User: My target is a Streptomyces protein containing a TetR family transcriptional regulator C-terminal domain. The site is mostly helical, and my binder is a nanobody.

Target: MFYGTLDAEAPDPLRLFQLMVDHAEFNVTQPGLAQMYALLAAEACNEEHPAHAYFRDRYDRVVGFIERCLRHGVANGALRQGIDCNAVAREILAVSDGFQLQWGLSGGHWDMPGALRGYLDRLARTLTTDGRGLAVDS

Starting nanobody: EVQLVESGGGLVQPGGSLRLSCAASDYTGGFLIMGWYRQAPGKGREFVAAIFSRGSTNYADSVKGRFTISRDNSKNTVYLQMNSLRAEDTAVYYCAALSDGPFLKLYWGQGTQVTVSS

Predicted starting complex, target first:
């Protein structure tokens, strides 16, 4: 089940990026998230664990969704042509997951949503046809 | 709207047992992880136990060997069997569930009080 908004179609890429930042901001208010994420990551790395195939399949679905949003932006001219949308989608998820891990290891003492916003803003400036990034939300 | 509802808390003597339940309502998908956290007065919320949809489990060291988590996926329900209870187990126990989806979302119950006292 996907968060209740934009279920019917892929959002614009910059709207997706903002949604990811919004979810990161919500997630850092959840006291058990870092511990649950660490359990999830440990299970996923063990190829013999029964959850391994599930997490591999989950990663494929999430990468696929992000890739579809990027392709939508290329098709409608919001993003430049020539983007390897699969590779960019994988990078976005890797950075998001890596930041979440670093945040958990810090004991929640790192501005992970701000770092993710900065990353996605810089990425958007390289992808958009007009060079624009994310809106700042203070 | 997803709601997690805990039950089974109460007052128990040291060495006693309680069984907590948590049922999810208004949710048509499955949860990847369900688990229990607890919060004693004046302390932060701490991890107790978690169970994956496929049955693997994880426990905090302080409860290992005394607490057992289990789940019934057909009812989206998680259970915590608490044995050999100690005064330091006194806390509000919260159910937590992590939904599957493009971005993980953590849901919390309202909490149920467990008091271990003579």
């Amino acid at each position: 089940m996907f968060y209740g908004t934009l279920d019917a179609e892929a959002p614009d890429p910059l709207r997706l990026f903002q949604l990811m930042v919004d979810h990161a901001e919500f997630n850092v208010t959840q006291p058990g998230l870092a511990q649950m994420y660490a359990l999830l990551a440990a299970e996923a790395c063990n190829e013999e664990h029964p959850a391994h195939a599930y997490f591999r399949d989950r990663y494929d679905r999430v990468v696929g969704f992000i890739e579809r949003c990027l392709r939508h932006g290329v098709a409608n001219g919001a993003l430049r042509q020539g983007i390897d949308c699969n590779a960019v989608a994988r990078e976005i998820l890797a950075v998001s997951d890596g930041f979440q891990l670093q945040w958990g290891l810090s004991g929640g003492h790192w501005d992970m949503p701000g770092a993710l916003r900065g990353y996605l803003d810089r990425l958007a400036r390289t992808l958009t046809t007009d060079g624009r990034g994310l809106a700042v939300d203070s | 709207e997803v709601q997690l509802v805990e039950s089974g808390g109460g007052l128990v003597q040291p060495g006693g047992s309680l069984r907590l339940s948590c049922a999810a309502s208004d949710y048509t998908g499955g949860f990847l992880i369900m688990g229990w956290y607890r919060q004693a007065p004046g302390k932060g919320r701490e991890f107790v136990a978690a169970i994956f949809s496929r049955g693997s489990t994880n426990y905090a060291d302080s409860v290992k060997g005394r607490f057992t988590i289990s789940r019934d996926n057909s009812k989206n329900t998680v259970y915590l069997q608490m044995n050999s209870l100690r005064a330091e187990d006194t806390a509000v126990y919260y159910c937590a569930a992590l939904s599957d989806g493009p971005f993980l979302k953590l849901y919390w119950g309202q909490g149920t009080q467990v008091t271990v006292s003579s």

Advisor: All structures and binding effects here are computed, not measured. Numbering is sequential along each chain, with no antibody scheme. Each variant is built on and compared with the reference, the best design so far.

User: How does a variant with isoleucine in place of Ser56 in CDR2 and leucine in place of Phe103 in CDR3 stack up against the start?

Advisor: The start has no reliable pose, so its contacts are unknown. The variant is predicted to come out ahead and becomes the reference. Ile56 rests against target Leu40 and Pro50. Leu103 meets target Leu19, Met20 and His23, with a backbone hydrogen bond to that histidine. Either may help by covering nonpolar surface.

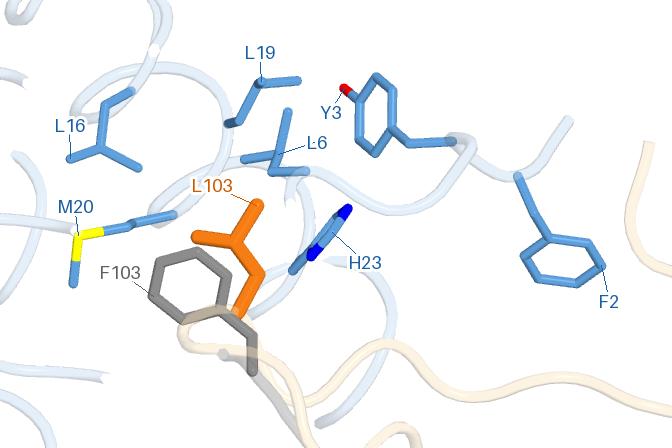
Leucine (orange) in place of Phe103 (gray), near target Leu19, Met20 and His23 (blue). Dashes in these pictures mark polar contacts in a single prediction; only those that persist from model to model count as bonds in the text.

User: Does affinity improve with leucine in place of Ile56, tryptophan in place of Leu103 and isoleucine in place of Lys105?

Advisor: The first two hold the contacts just described, and Lys105 touches target Tyr3 and His23. Predicted affinity drops. No dependable pose emerges, though tryptophan may be too bulky here.

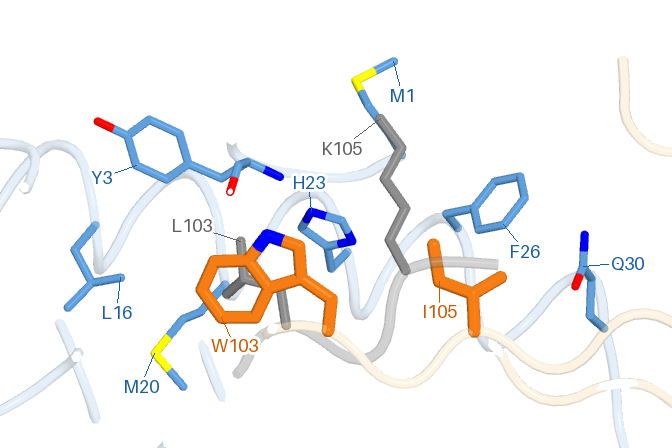
Tryptophan in place of Leu103 and isoleucine in place of Lys105, near target Met20 and His23.

User: With aspartate in place of Phe31, valine in place of Ile56 and leucine in place of Gly101, is the complex more or less stable?

Advisor: Phe31 in CDR1 has no lasting contact, Ile56 meets target Leu40 and Pro50, and Gly101's backbone hydrogen-bonds to target Arg58. The complex is predicted to be far less stable, with no trustworthy pose to explain why.

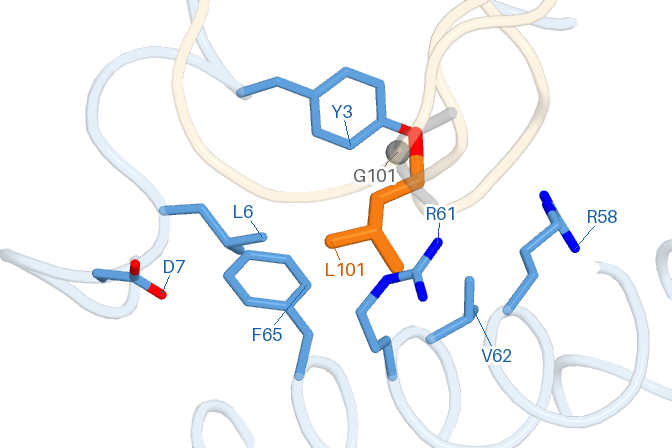
Leucine in place of Gly101, near target Arg58, Arg61 and Val62.

User: Would threonine in place of Ile33, asparagine in place of Arg54 and isoleucine in place of Leu98 hurt binding?

Advisor: Ile33 covers target Leu33, Met36 and Tyr37, Arg54 grazes target Pro50 and Tyr54, and Leu98 meets target Leu33. Yes, they're predicted to hurt. In a shifted pose, Asn54 meets target Tyr54 and Ile98 keeps its partner, but Thr33 only brushes target Tyr37 and Tyr54. Small, polar threonine probably suits that hydrophobic patch less.

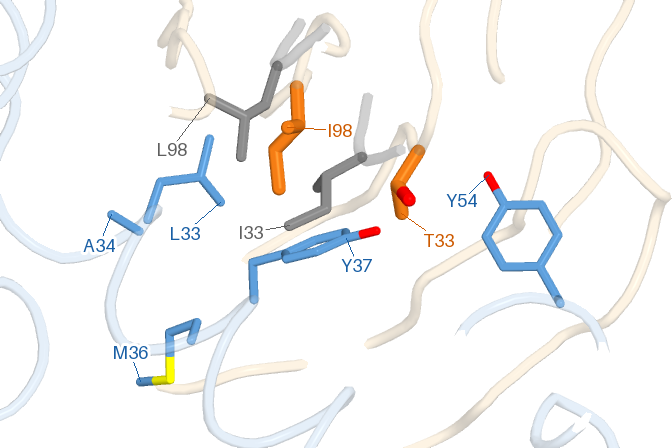
Threonine in place of Ile33 and isoleucine in place of Leu98, near target Leu33, Met36 and Tyr37.

User: Evaluate isoleucine in place of Leu32 and leucine in place of Arg54.

Advisor: Leu32 lies against target Tyr37, Tyr54 and Phe55, while Arg54 only skims the surface. Computed affinity increases, making this the reference. Ile32 contacts target Tyr37, Tyr54 and Arg58, Leu54 settles on target Ala51 and Tyr54, and binder Arg45 gains a hydrogen bond to target Gln30. Closer nonpolar packing at position 54 may contribute.

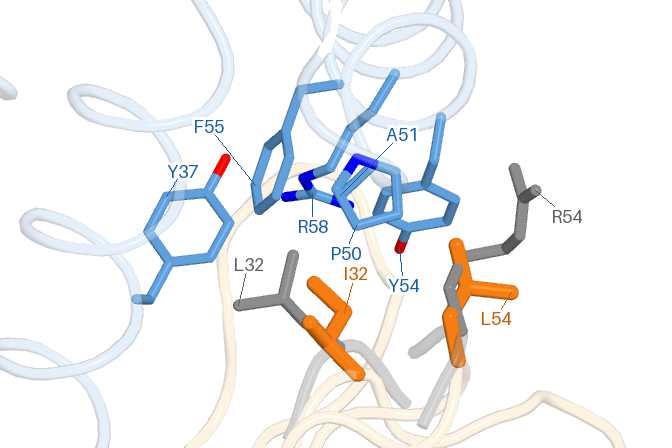
Isoleucine in place of Leu32 and leucine in place of Arg54, near target Tyr37, Ala51 and Tyr54.

User: How do isoleucine in place of Phe52, serine in place of Gly101 and valine in place of Leu104 compare with the reference?

Advisor: Phe52 spans target Leu40, Ala51, Tyr54 and Phe55, Gly101 bonds to target Arg58, and Leu104 touches target Tyr37 and Arg58. Predicted binding falls far behind. Ser101 keeps the backbone bond, but Ile52 and Val104 hardly reach the target, suggesting that the smaller side chains leave gaps.

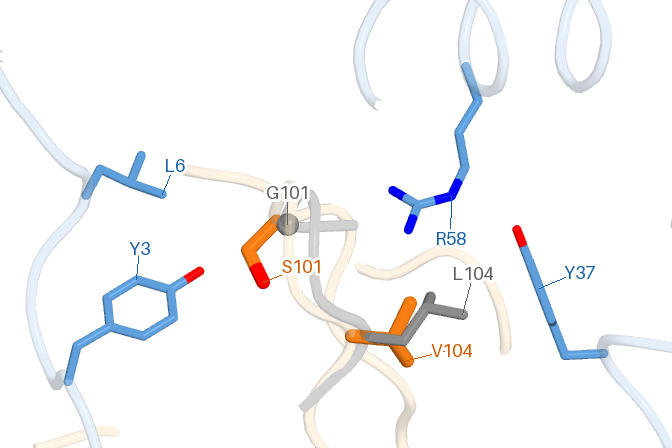
Valine in place of Leu104 and serine in place of Gly101, near target Tyr37 and Arg58.

User: Does affinity improve with aspartate in place of Leu54, serine in place of Gly101 and leucine in place of Lys105?

Advisor: On the target, Leu54 touches Ala51 and Tyr54, Gly101 bonds to Arg58, and Lys105 meets Met1 and His23. Predicted affinity drops sharply, and the pose becomes uncertain. Putting a charge against nonpolar surface is one possible cause.

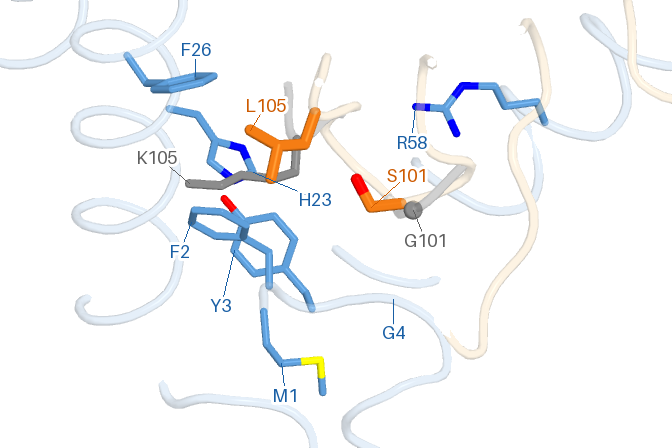
Leucine in place of Lys105 and serine in place of Gly101, near target Met1, His23 and Arg58.

User: Would isoleucine in place of Phe31 and tyrosine in place of Lys105 make the complex more or less stable?

Advisor: Phe31 lacks a regular partner, and Lys105 touches target Met1 and His23. Modelled stability is about equal, so the reference stays. Ile31 remains unengaged and Tyr105 keeps target His23, while gains and losses elsewhere may cancel.

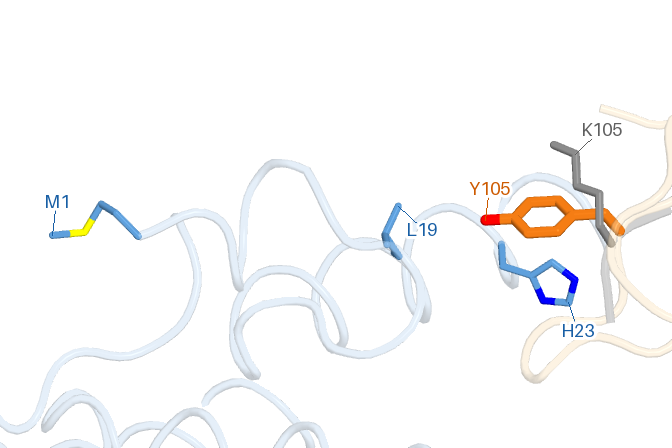
Tyrosine in place of Lys105, near target Met1, Leu19 and His23.

User: Would isoleucine in place of Gly30, aspartate in place of Ser99 and tyrosine in place of Lys105 hurt?

Advisor: Only Lys105 has consistent contacts, again target Met1 and His23. The changes are actually predicted to help, and all enter the reference. Ile30 finds no steady partner, Asp99 grazes target Tyr3, and Tyr105 meets target Phe2 and His23. These contacts don't clearly explain the gain.

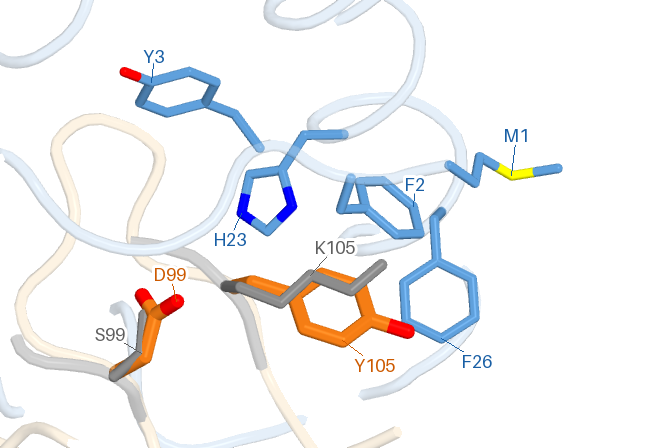
Tyrosine in place of Lys105 and aspartate in place of Ser99, near target Phe2, Tyr3 and His23.

User: How do asparagine in place of Leu103 and serine in place of Tyr105 stack up?

Advisor: Leu103 covers target Leu19, Met20 and His23, and Tyr105 meets target Phe2 and His23. The variant trails far behind in predicted binding. Asn103's backbone hydrogen-bonds to target Asn27 and Ser105 bonds to target His23, but their packing against target Leu19 and Phe2 is gone. The new bonds apparently cannot replace hydrophobic burial.

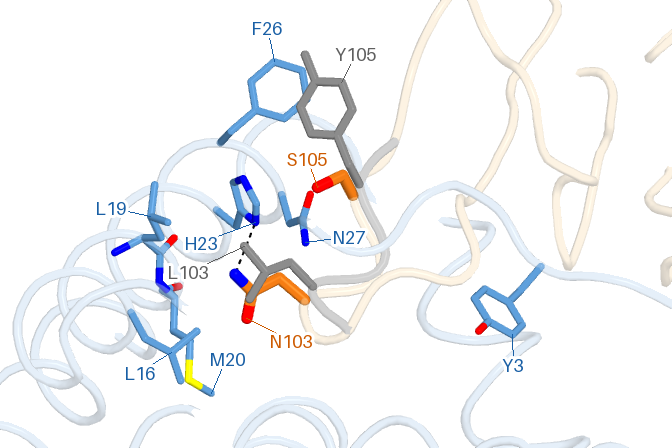
Asparagine in place of Leu103 and serine in place of Tyr105, near target Leu19, His23 and Asn27.

User: Do glutamine in place of Leu54 and phenylalanine in place of Leu98 improve affinity?

Advisor: Leu54 touches target Ala51, and Leu98 sits against target Leu33 and Tyr37. No, computed affinity falls steeply, leaving no convincing pose. Added polarity at 54 or crowding at 98 could be responsible.

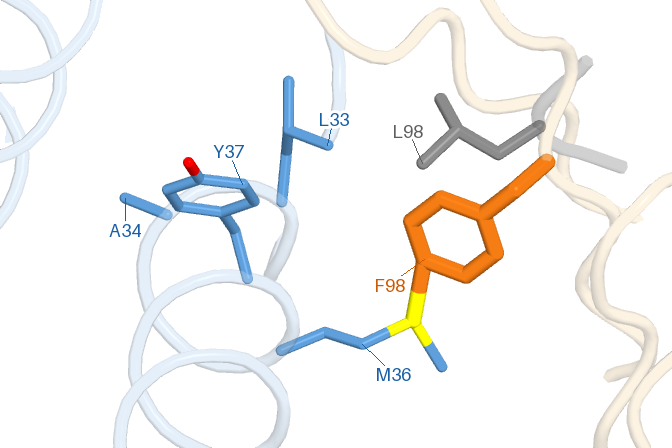
Phenylalanine in place of Leu98, near target Leu33 and Tyr37.

User: With glycine in place of Leu104 and leucine in place of Tyr105, is the complex more or less stable?

Advisor: Leu104 contacts target Tyr37 and Arg58, with a backbone bond to His23, while Tyr105 meets target Phe2 and His23. The prediction is less stable. Gly104 retains only the bond, Leu105 meets target Tyr3, and binder Leu103 loses packing against target Met20 and His23. Glycine may loosen the loop.

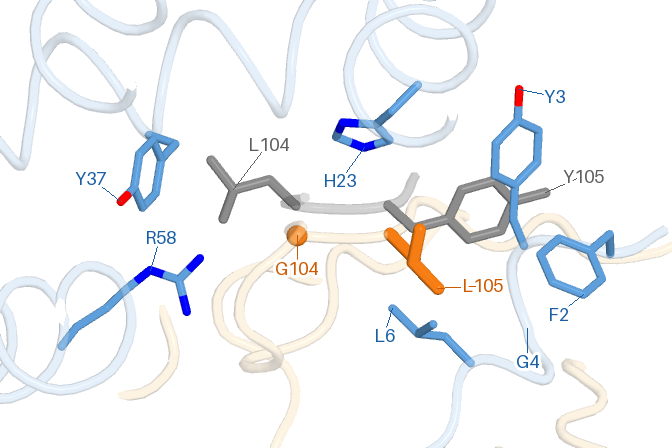
Glycine in place of Leu104 and leucine in place of Tyr105, near target Tyr3, His23 and Tyr37.

User: Would leucine in place of Ile32 and lysine in place of Tyr105 hurt?

Advisor: Ile32 touches target Tyr37, Tyr54 and Phe55, and Tyr105 touches target Phe2 and His23. No real effect is expected, so the reference stands. Leu32 keeps both target tyrosines and Lys105 keeps the histidine, suggesting that these reversions preserve enough contact.

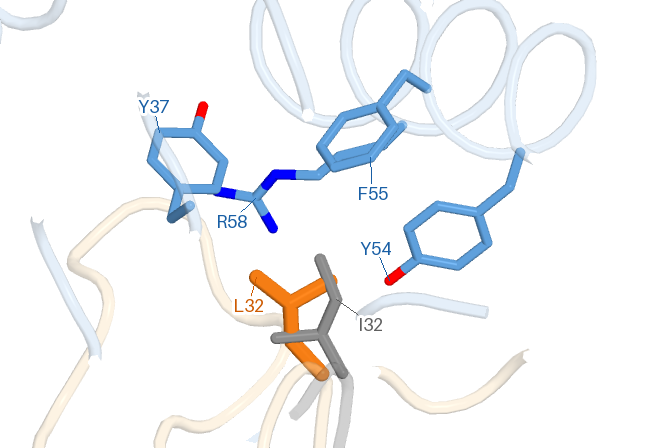
Leucine in place of Ile32, near target Tyr37, Tyr54 and Phe55.

User: Evaluate valine in place of Thr28, isoleucine in place of Ser53 and threonine in place of Gly101.

Advisor: Only Gly101 has a steady contact, its backbone bond to target Arg58. Predicted affinity increases, and this becomes the reference. Thr101 preserves that bond, Val28 stays unengaged, and Ile53 reaches target Tyr54. That extra packing may help, though no variant isolates it.

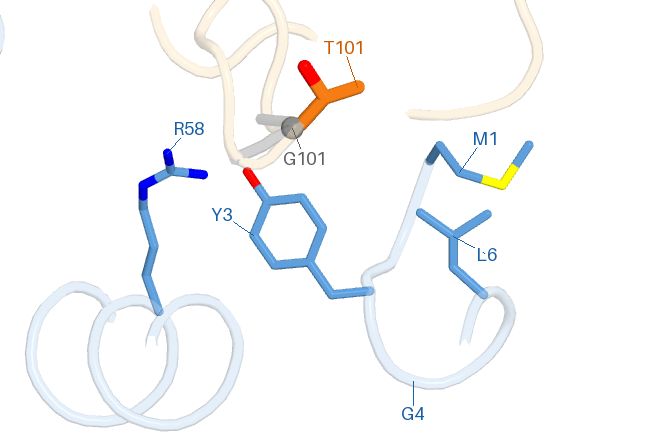
Threonine in place of Gly101, near target Tyr3, Leu6 and Arg58.

User: How do leucine in place of Ile33, isoleucine in place of Leu54 and arginine in place of Asp100 compare?

Advisor: Ile33 covers target Leu33, Met36 and Tyr37, and Leu54 touches target Ala51. Asp100 hydrogen-bonds to target Tyr54 and forms salt bridges with target Arg58 and Arg61. Predicted binding lands far behind. The pose shifts, with binder Leu33 on target Met36, Ile54 on target Pro50, and Arg100 pairing with target Asp97. Binder Phe52 loses most of its packing. Repulsion from the target's arginines may drive the move.

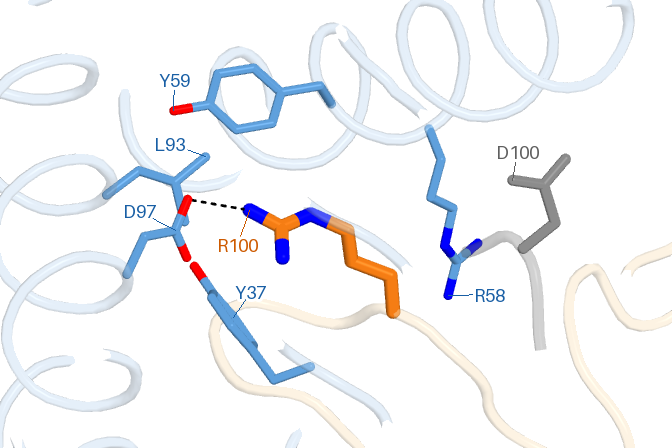
Arginine in place of Asp100, with the old binder laid onto the new pose, near target Arg58 and Asp97.

User: Which design is best overall?

Advisor: It is the reference that gains Val28, Ile53 and Thr101, also carrying Ile30, Ile32, Leu54, Ile56, Asp99, Leu103 and Tyr105. Its predicted binding is far better than the start's, with moderate confidence in the interface.

Final nanobody: EVQLVESGGGLVQPGGSLRLSCAASDYVGIFIIMGWYRQAPGKGREFVAAIFILGITNYADSVKGRFTISRDNSKNTVYLQMNSLRAEDTAVYYCAALDDTPLLYLYWGQGTQVTVSS

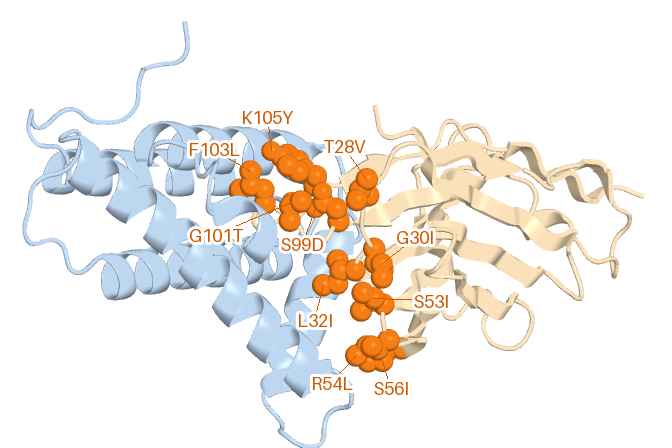
The final complex, with the target pale blue, the binder pale orange and side chains that differ from the start as orange spheres.

User: What does this target want from a binder?

Advisor: The predictions favor hydrophobic coverage of the target's Leu33, Met36, Tyr37, Leu40, Ala51, Tyr54 and Phe55. The binder supplies it through isoleucine or leucine at 32, Ile33, aromatic Phe52, Leu98 and aliphatic side chains at 53, 54 and 56. In CDR3, they favor acidic Asp100 facing target Arg58 and Arg61, a backbone bond from 101, and leucines at 103 and 104, while 105 accepts tyrosine or lysine.

Because the changes come in groups, the cautions are inferences: avoid polar residues at binder positions 33, 54 and 103, smaller ones at 52 and 104, extra bulk at 98, 101 and 103, and positive charge at 100.